# Shaping an antibody interface for a Hymenobacter DUF3630 protein

The starting design is an antibody Fv whose heavy chain (HC) and light chain (LC) both rest on a loop-rich surface of the target, a DUF3630 family protein from Hymenobacter.

Target sequence: MQIDFIEPWAAVGGEQASIEEELRRELSSDNALYGINLRALGRRVDCDDVLFETLSENVNFRLALVHLTWSGMAELRLWPSTKLFANTEEFVTQMLMDAQGYNS

Starting design: VH: EVQLQQSGVELVRAGSSVKMSCKASGYTLTDSGMNWVKQRPGQGLEWIGYNVPSYGFIAYNEKFKGKTTLTVDKSSSTAYMQLRSLTSEDSAVYFCARREPMSRSSGDKYWGQGTTLTVSS VL: DIQMTQIPSSLSASLGDRVSISCRASQDIDFKLNWYQQKPDGTIKLLIYFTDHLHSGVPSRFSGSGSGTDYSLTISNLEQEDIATYFCQQYSSYLKTFGGGTKLEIK

Predicted complex (target, then binder):
């Protein structure tokens, strides 16, 4: 899957594995993403929001936006905070909202 | 350990420009963005903008767009803020601050000591 | 712009007291709120990130809470070193905005 990210979003690079490992540490069995195979695609450079793609075909979403805390451990509530998208167009709407006010 | 060392006190005339610096140690500035914050005497904090050279991202608070230019010298790990057309409204302490991405902190963990700017008529 | 209304602007309390500081955002900020401490010498430090996560080395007598538009910082068991001005900051939008600050004094 390819997404043309715009500020403040950028494609993940060498940090992809570290981001994916942290997600696994933060998920508890109560989280909707628990046990789902996910790949990091992009992140906001101004906060710890990360966009993941599901690699599983047996789920009803294609993308998940997650706010990581980098606590290194399972979060006590239904955190990390997540938003699920059925497709790329739903995320693009969110990305355009996040980009509001950026004007280089 | 990361430290941000800001340039010293500036006393300048109205109508001129000033360029202040924020030198980072322990990190290259291209790894994360540098935020700039204004604090007028006895008042709160106001975000000016940030520069993230590794992504080519520069963002300004609309209030500061014609006033401010943010730049980075990667070779010296120094961020700069230039203020132009100075008025007494620009008299303030200016901080640089940066986030440590992918860490146990999503806020600005590192703060410079501040640069005091006094603009005289 | 997301406006942050911080209350009170100043507050005086005794050692050992429990105090709370309120921040209200003009719109939902989805827990994306930090708290900073500015000491009398001007030094600024991060206390709490993402509403209620303590930054490393911050004493457990500091706590944060809130959701939506309403957030608070609580300082229990006040100590002399807590004399400072406290600021909330939202980072939901690119345009980061701070509350007006709360100056805490110990009587």
């Amino acid at each position: 899957m390819q997404i043309d990210f715009i500020e403040p979003w950028a494609a993940v690079g060498g940090e992809q594995a570290s981001i994916e490992e942290e997600l696994r540490r933060e998920l508890s069995s109560d989280n909707a993403l628990y046990g789902i195979n996910l790949r990091a695609l992009g992140r906001r450079v101004d906060c710890d929001d990360v966009l993941f793609e599901t690699l599983s075909e047996n789920v009803n979403f294609r993308l998940a936006l997650v706010h990581l805390t980098w606590s290194g451990m399972a979060e006590l509530r239904l955190w990390p905070s997540t938003k699920l998208f059925a497709n790329t167009e739903e995320f693009v709407t969110q990305m355009l909202m996040d980009a509001q006010g950026y004007n280089s | 350990e990361v430290q941000l060392q800001q340039s010293g006190v500036e006393l300048v005339r109205a109508g001129s420009s000033v360029k202040m610096s924020c030198k980072a140690s322990g990190y290259t500035l291209t790894d994360s963005g540098m935020n700039w914050v204004k604090q007028r005497p006895g008042q709160g904090l106001e975000w000016i903008g940030y520069n993230v050279p590794s992504y080519g991202f520069i963002a300004y608070n609309e209030k500061f767009k014609g006033k401010t230019t943010l730049t980075v010298d990667k070779s010296s790990s120094t961020a700069y803020m230039q203020l132009r057309s100075l008025t007494s409204e620009d008299s303030a302490v200016y901080f640089c601050a940066r986030r440590e991405p992918m860490s146990r902190s999503s806020g600005d963990k590192y703060w410079g000591q501040g640069t005091t700017l006094t603009v005289s008529s | 712009d997301i406006q942050m209304t911080q209350i009170p602007s100043s507050l005086s309390a005794s050692l050992g007291d429990r105090v709370s500081i309120s921040c209200r955002a003009s719109q939902d900020i989805d827990f994306k709120l930090n708290w900073y401490q500015q000491k009398p010498d001007g030094t600024i430090k991060l206390l709490i990130y993402f509403t209620d996560h303590l930054h490393s080395g911050v004493p457990s007598r500091f706590s944060g809470s809130g959701s939506g538009t309403d957030y608070s910082l609580t300082i229990s068991n006040l100590e002399q070193e807590d004399i400072a001005t406290y600021f909330c900051q939202q980072y939901s939008s690119y345009l980061k905005t701070f509350g007006g600050g709360t100056k805490l004094e110990i009587k």

Numbering runs sequentially along each chain, and residues without an HC or LC label belong to the target. HC Arg99 and LC Lys32 form salt bridges with Asp48 and Asp49, respectively. Around them, HC Met102 lies against Trp70, LC Phe50 meets Trp79, and LC Tyr94 reaches the target's C-terminal tail.

All structures and outcomes here come from computational prediction of the interface, not from measurement.

## 1. HC R99Y + LC K32Y

Problem: What happens when tyrosines replace positive residues in CDR-H3 and CDR-L1?

Solution: Predicted affinity is about unchanged, and the starting design remains the current lead. Both salt bridges disappear, but so do the close like-charge pairings with Arg43 and Arg44. HC Tyr99 hydrogen-bonds to the Cys47 backbone and LC Tyr32 to Asp49, so gains and losses may cancel.

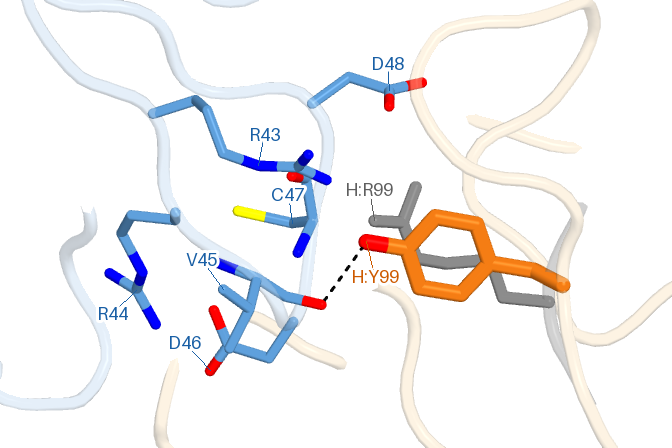
HC R99Y beside the target stretch from Arg43 to Asp48, with the old side chain gray, the new one orange and target residues blue. Throughout, dashed lines are the polar contacts of just the one model drawn; the description keeps to bonds found in a majority of the models.

## 2. HC M102I + LC K32W

Problem: How do a branched isoleucine in CDR-H3 and a tryptophan in CDR-L1 fare?

Solution: By the model, this variant is far less likely to bind. It removes the methionine touching Glu15, Ile19 and Trp70 and the lysine paired with Asp49. The antibody cannot be placed reliably, so there are no new contacts to explain the result.

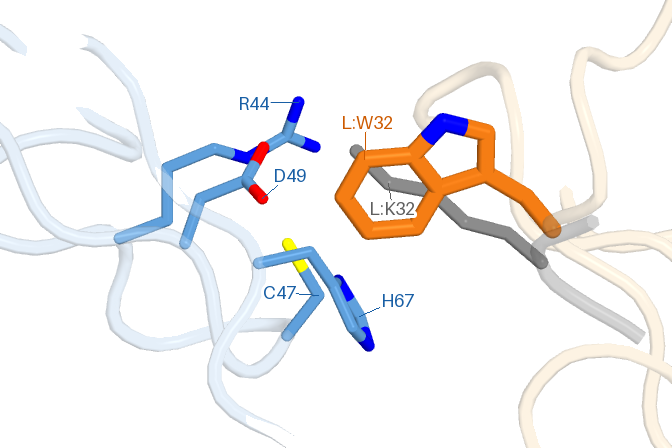
LC K32W with target Arg44, Cys47, Asp49 and His67.

## 3. HC M102A + LC F31E

Problem: What about alanine at that CDR-H3 position, with a glutamate in CDR-L1?

Solution: Predicted affinity falls. HC Ala102 only grazes Trp70 and loses Glu15 and Ile19, while LC Glu31 gives up the phenylalanine's packing against Trp79. Either loss of nonpolar contact could be responsible.

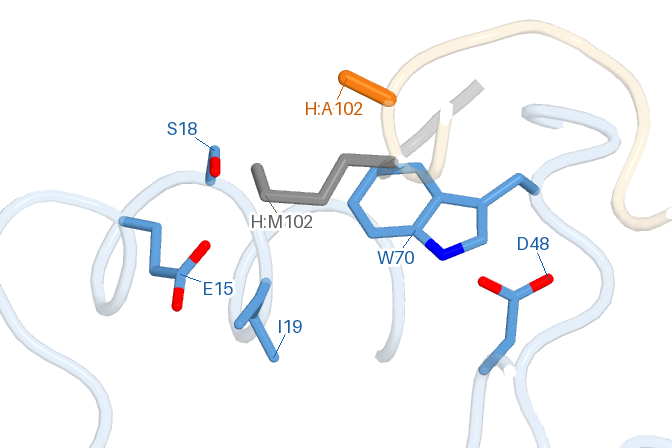
HC M102A with target Glu15, Ile19 and Trp70.

## 4. HC R104P + LC F50Y

Problem: What follows from a proline in CDR-H3 and an added hydroxyl in CDR-L2?

Solution: The variant is predicted to bind better and becomes the current lead. HC Pro104 rests against Trp70, which the arginine only brushed. LC Tyr50 keeps the ring's contacts with His67, Thr69 and Trp79 and adds a hydrogen bond to the Ser81 backbone. Either edit, or both, may contribute.

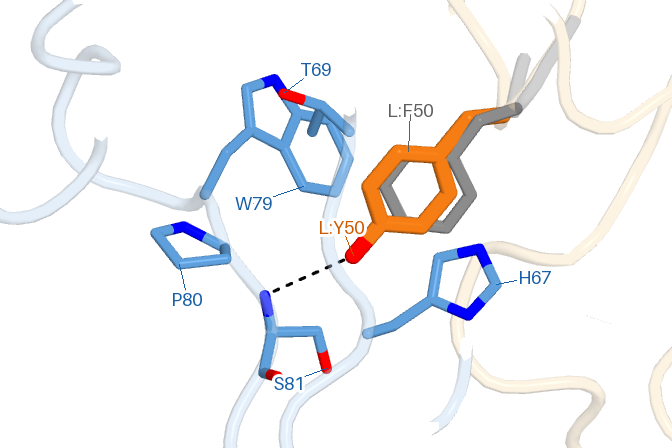
LC F50Y with target His67, Thr69, Trp79 and Ser81.

## 5. HC S103M + LC Y94F

Problem: How does the design respond to methionine in CDR-H3 and one less hydroxyl in CDR-L3?

Solution: The modelled interaction gets much weaker. LC Tyr94 hydrogen-bonds to the backbone of Gly101 and Tyr102, whereas phenylalanine touches both but cannot make those bonds. HC Met103, like the serine, hardly reaches the target, which makes the missing tyrosine hydroxyl the likelier cause.

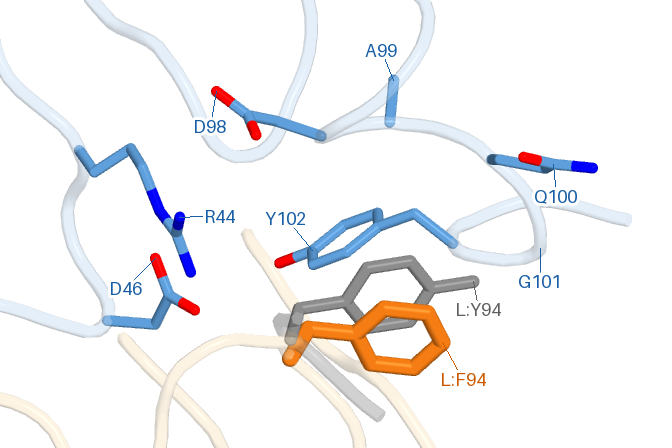
LC Y94F with target Ala99, Gln100, Gly101 and Tyr102.

## 6. HC G56N + HC F57H

Problem: What does a more polar CDR-H2 do?

Solution: The calculation shows no clear preference, so the current lead stays. HC His57 keeps the phenylalanine's contacts with Glu7, Pro8 and Val45 but loses Trp9 and Ala10. HC Asn56 just skims Glu7, where glycine had no stable contact. This patch appears to tolerate a smaller, polar ring.

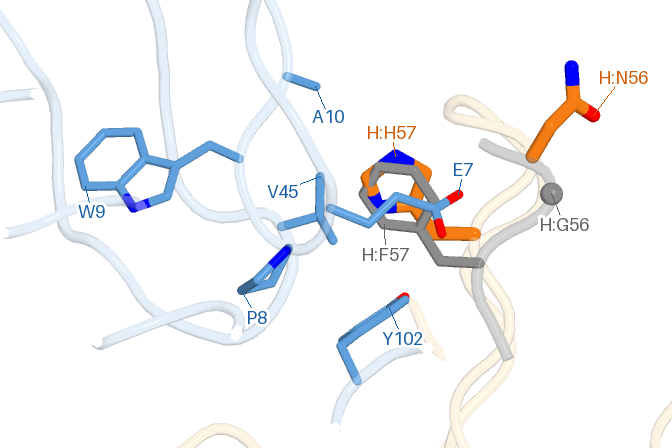
HC G56N + HC F57H with target Glu7, Pro8, Trp9, Ala10 and Val45.

## 7. HC P101L + LC S92N

Problem: What if leucine replaces a CDR-H3 proline and asparagine a CDR-L3 serine?

Solution: Predicted affinity rises, and both edits join the current lead. Their own contacts do not explain why: HC Leu101 remains at the fringe of Arg43, and LC Asn92 keeps the serine's backbone hydrogen bond to Arg44. The effect may be indirect, since HC Tyr55 moves its hydrogen bond from Arg43 to Glu15 and HC Phe57 gains contact with Asp46.

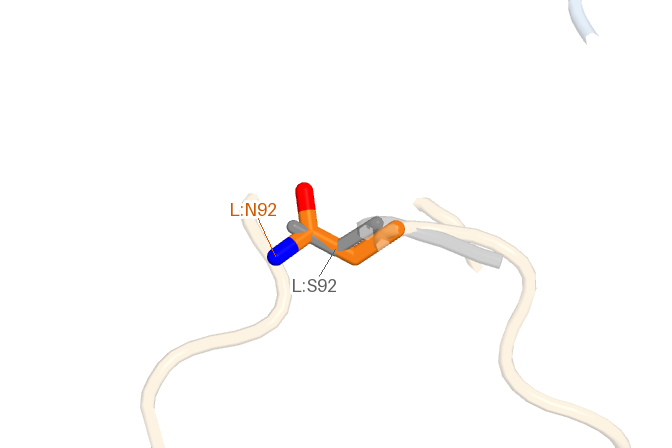
A close-up of LC S92N.

## 8. LC Y49H + LC Y50H + LC H53L

Problem: How does reworking CDR-L2 and the framework residue just before it turn out?

Solution: The modelled interaction gets stronger, making this variant the current lead. LC His49 loses a marginal contact with Thr69. LC His50 stays against His67 and Trp79 but lets go of Thr69 and Ser81. LC Leu53 still covers Thr69 and Trp79, without the hydrogen bond to Glu75. Leucine may suit that partly nonpolar surface, but the contacts do not clearly account for the gain.

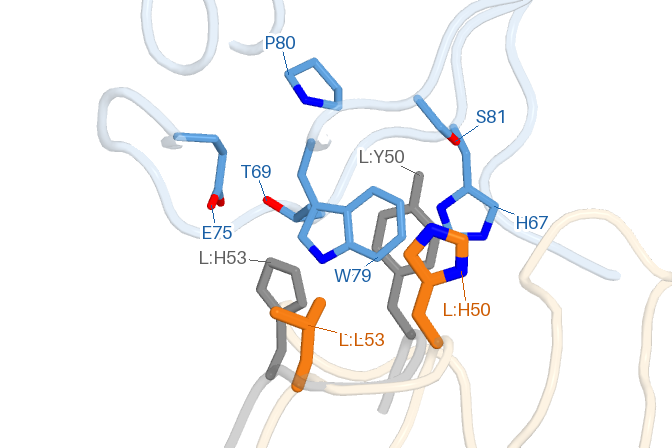
LC Y50H + LC H53L with target His67, Thr69, Glu75, Trp79 and Ser81.

## 9. HC M102I + LC H50M

Problem: What comes of pairing isoleucine in CDR-H3 with methionine in CDR-L2?

Solution: Predicted affinity falls sharply. HC Ile102 retains Glu15 but loses Trp70, while LC Met50 touches the same partners as histidine. Isoleucine may lack the reach for Trp70, though removing the light-chain ring could also matter.

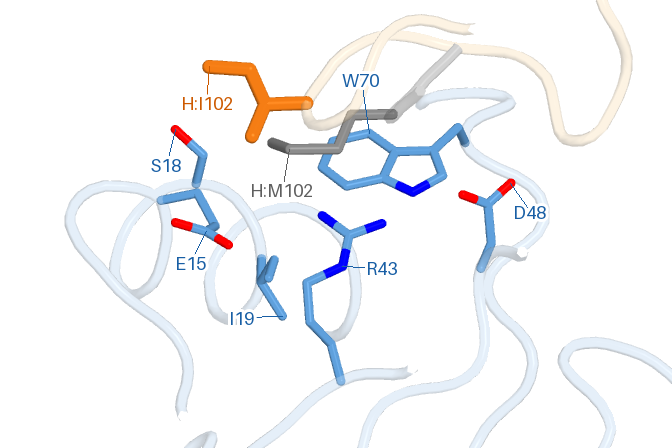
HC M102I with target Glu15, Ile19 and Trp70.

## 10. HC P104L + LC Y94T

Problem: Where do leucine in CDR-H3 and threonine in CDR-L3 take the design?

Solution: It is predicted to bind worse. HC Leu104 lies against Arg43 instead of Trp70. LC Thr94 hydrogen-bonds to Asp46 and touches Tyr102, but lacks the tyrosine's bonds to the backbone of Gln100, Gly101 and Tyr102. A hydroxyl on so short a side chain probably cannot do the same job.

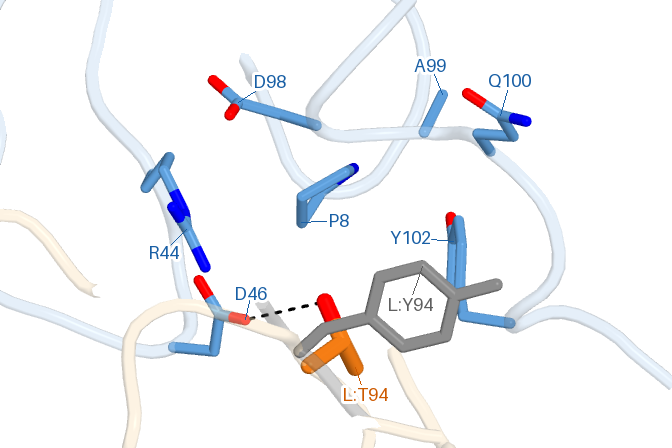
LC Y94T with target Pro8, Asp46, Gln100 and Tyr102.

## 11. LC L53H + LC Y94G

Problem: What happens when CDR-L2 regains a histidine and CDR-L3 takes a glycine?

Solution: The calculation strongly disfavors the pair. LC His53 recovers its hydrogen bond to Glu75, but LC Gly94 loses the bonds to the tail and scarcely meets Asp46 or Tyr102. Removing the tyrosine, and perhaps loosening the loop, plausibly outweighs the restored bond.

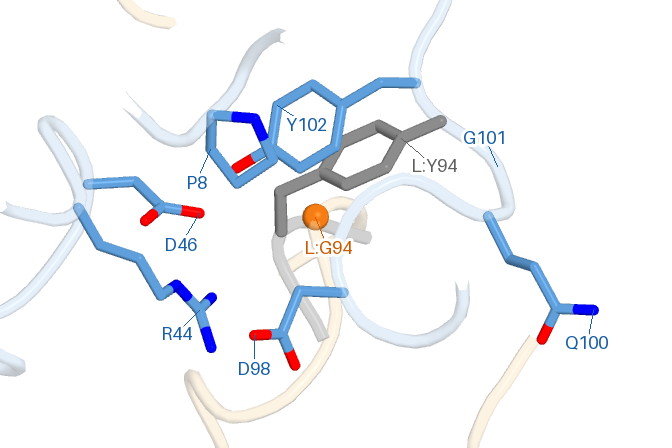
LC Y94G with target Asp46, Gln100, Gly101 and Tyr102.

## 12. LC Y91L + LC Y94F

Problem: How do nonpolar replacements for two CDR-L3 tyrosines behave?

Solution: The variant is predicted to bind far worse. LC Leu91 loses the hydrogen bond to His67 and most of the contact with Cys47. LC Phe94 again lies along the tail without bonding to its backbone. Nonpolar bulk alone seems insufficient for this pair of positions.

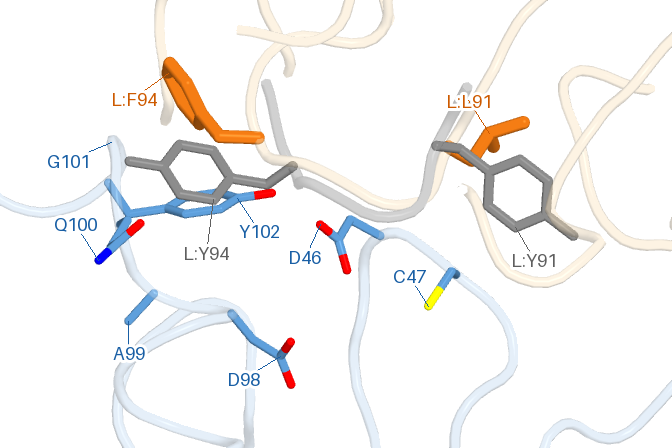
LC Y91L + LC Y94F with target Asp46, Cys47, Gly101 and Tyr102.

## 13. HC Y50N + LC H50K

Problem: What is the effect of asparagine in CDR-H2 with lysine in CDR-L2?

Solution: Binding becomes much less likely, by the model. LC Lys50 keeps the histidine's partners and adds a salt bridge to Asp48 and a hydrogen bond to the Leu68 backbone. HC Asn50, however, loses the tyrosine's packing against Asp46. That loss, or the cost of partly burying a charge, may exceed the gains.

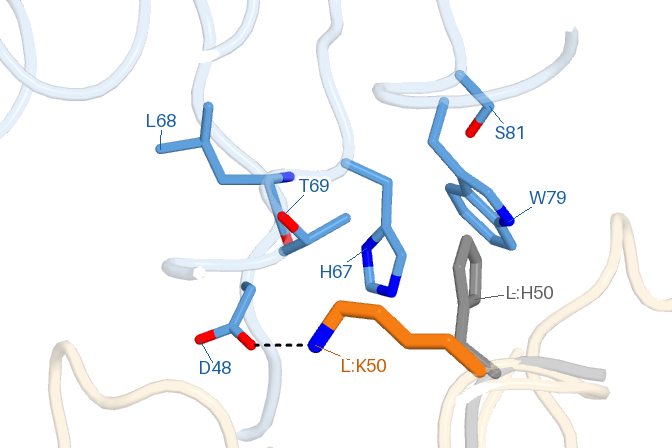
LC H50K with target Asp48, His67, Leu68 and Trp79.

## 14. LC H50T + LC Y94Q

Problem: What if rings in CDR-L2 and CDR-L3 give way to neutral polar side chains?

Solution: The modelled interaction weakens greatly. LC Thr50 keeps its neighbours and adds a hydrogen bond to His67. LC Gln94 bonds to Glu7 and, backbone to backbone, to Asp98, but leaves Gln100 through Tyr102. The new bonds apparently cannot replace what the rings provide.

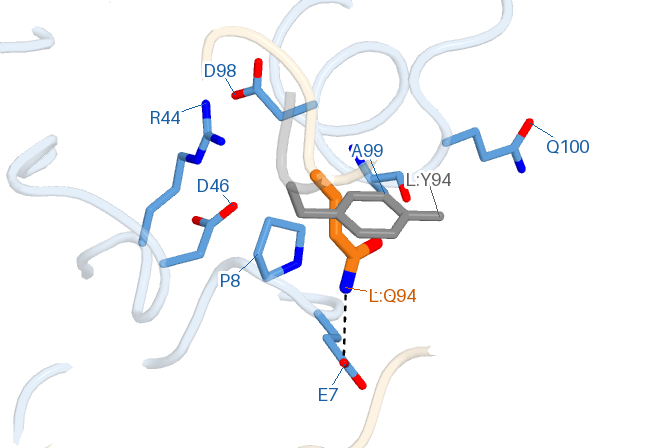
LC Y94Q with target Glu7, Pro8, Asp98 and Gln100.

## 15. LC D30E + LC D52E + LC Y91F

Problem: How does one conservative edit in each light-chain CDR add up?

Solution: Predicted affinity falls steeply. LC Phe91 loses the His67 hydrogen bond and the Cys47 packing. LC Glu52 trades the aspartate's hydrogen bond and packing with Trp79 for a salt bridge to Arg77, while LC Glu30 gains only a faint touch of Trp79. The edits at LC 91 and LC 52 are the likelier causes.

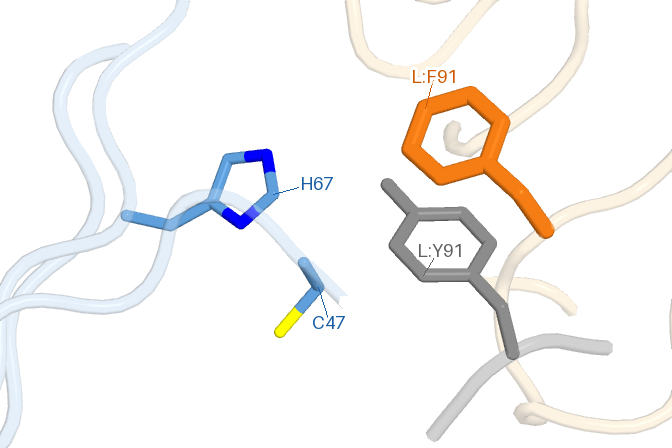
LC Y91F with target Cys47 and His67.

## 16. HC A59G + HC L101N + LC K32L

Problem: What do glycine in CDR-H2, asparagine in CDR-H3 and leucine in CDR-L1 do together?

Solution: The calculation heavily disfavors them and yields no trustworthy bound arrangement. In the current lead, HC Ala59 and HC Leu101 make only glancing contacts, whereas LC Lys32 pairs with Asp49 and lies against His67. Leaving Asp49 without a polar partner may be costly, but no new contacts can confirm this.

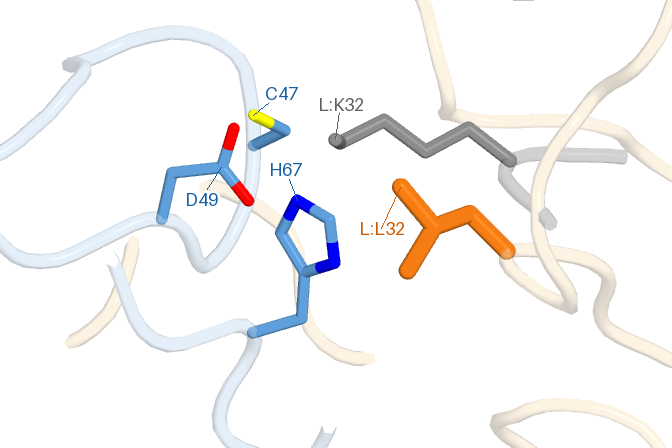
LC K32L with target Cys47, Asp49 and His67.

## The resulting design

The best design overall is variant 8, predicted to bind far better than the start. It carries HC P101L + HC R104P + LC Y49H + LC F50H + LC H53L + LC S92N.

Final design: VH: EVQLQQSGVELVRAGSSVKMSCKASGYTLTDSGMNWVKQRPGQGLEWIGYNVPSYGFIAYNEKFKGKTTLTVDKSSSTAYMQLRSLTSEDSAVYFCARRELMSPSSGDKYWGQGTTLTVSS VL: DIQMTQIPSSLSASLGDRVSISCRASQDIDFKLNWYQQKPDGTIKLLIHHTDLLHSGVPSRFSGSGSGTDYSLTISNLEQEDIATYFCQQYNSYLKTFGGGTKLEIK

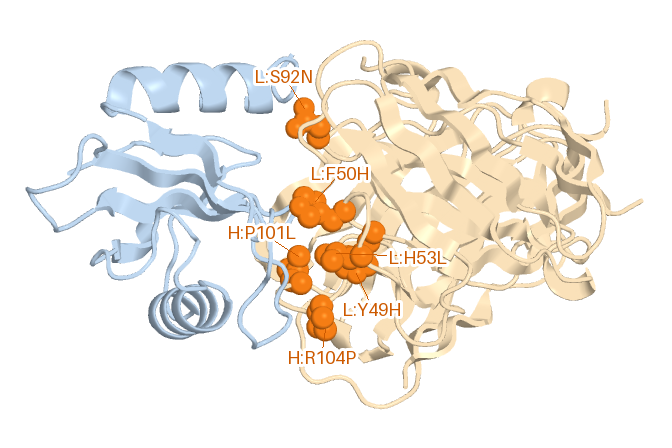
The whole final complex, with the target pale blue, the binder pale orange and side chains that differ from the start as orange spheres.

## What this target wants

Every variant combines edits, so preferences at single positions are inferences. The predictions most consistently favor tyrosine at LC 94, packing against Tyr102 and hydrogen-bonding to the tail's backbone. They also favor tyrosine at LC 91, bonded to His67, and a long, flexible methionine at HC 102, spanning Glu15 and Trp70.

Around these, the favored designs place proline at HC 104 against Trp70, a ring at LC 50 against His67 and Trp79, leucine at LC 53 against Thr69 and Trp79, and tyrosine at HC 50 against Asp46. LC 32 seems to need a partner for Asp49, either lysine or, alongside HC Tyr99, tyrosine. HC 57 appears to accept phenylalanine or histidine.

The predictions argue against removing the CDR-L3 tyrosines or their hydroxyls, shortening HC Met102, or putting leucine or tryptophan at LC 32. They also discourage trading established contacts for new salt bridges, since variants that gain one at Asp48 or Arg77 are still predicted to bind far worse.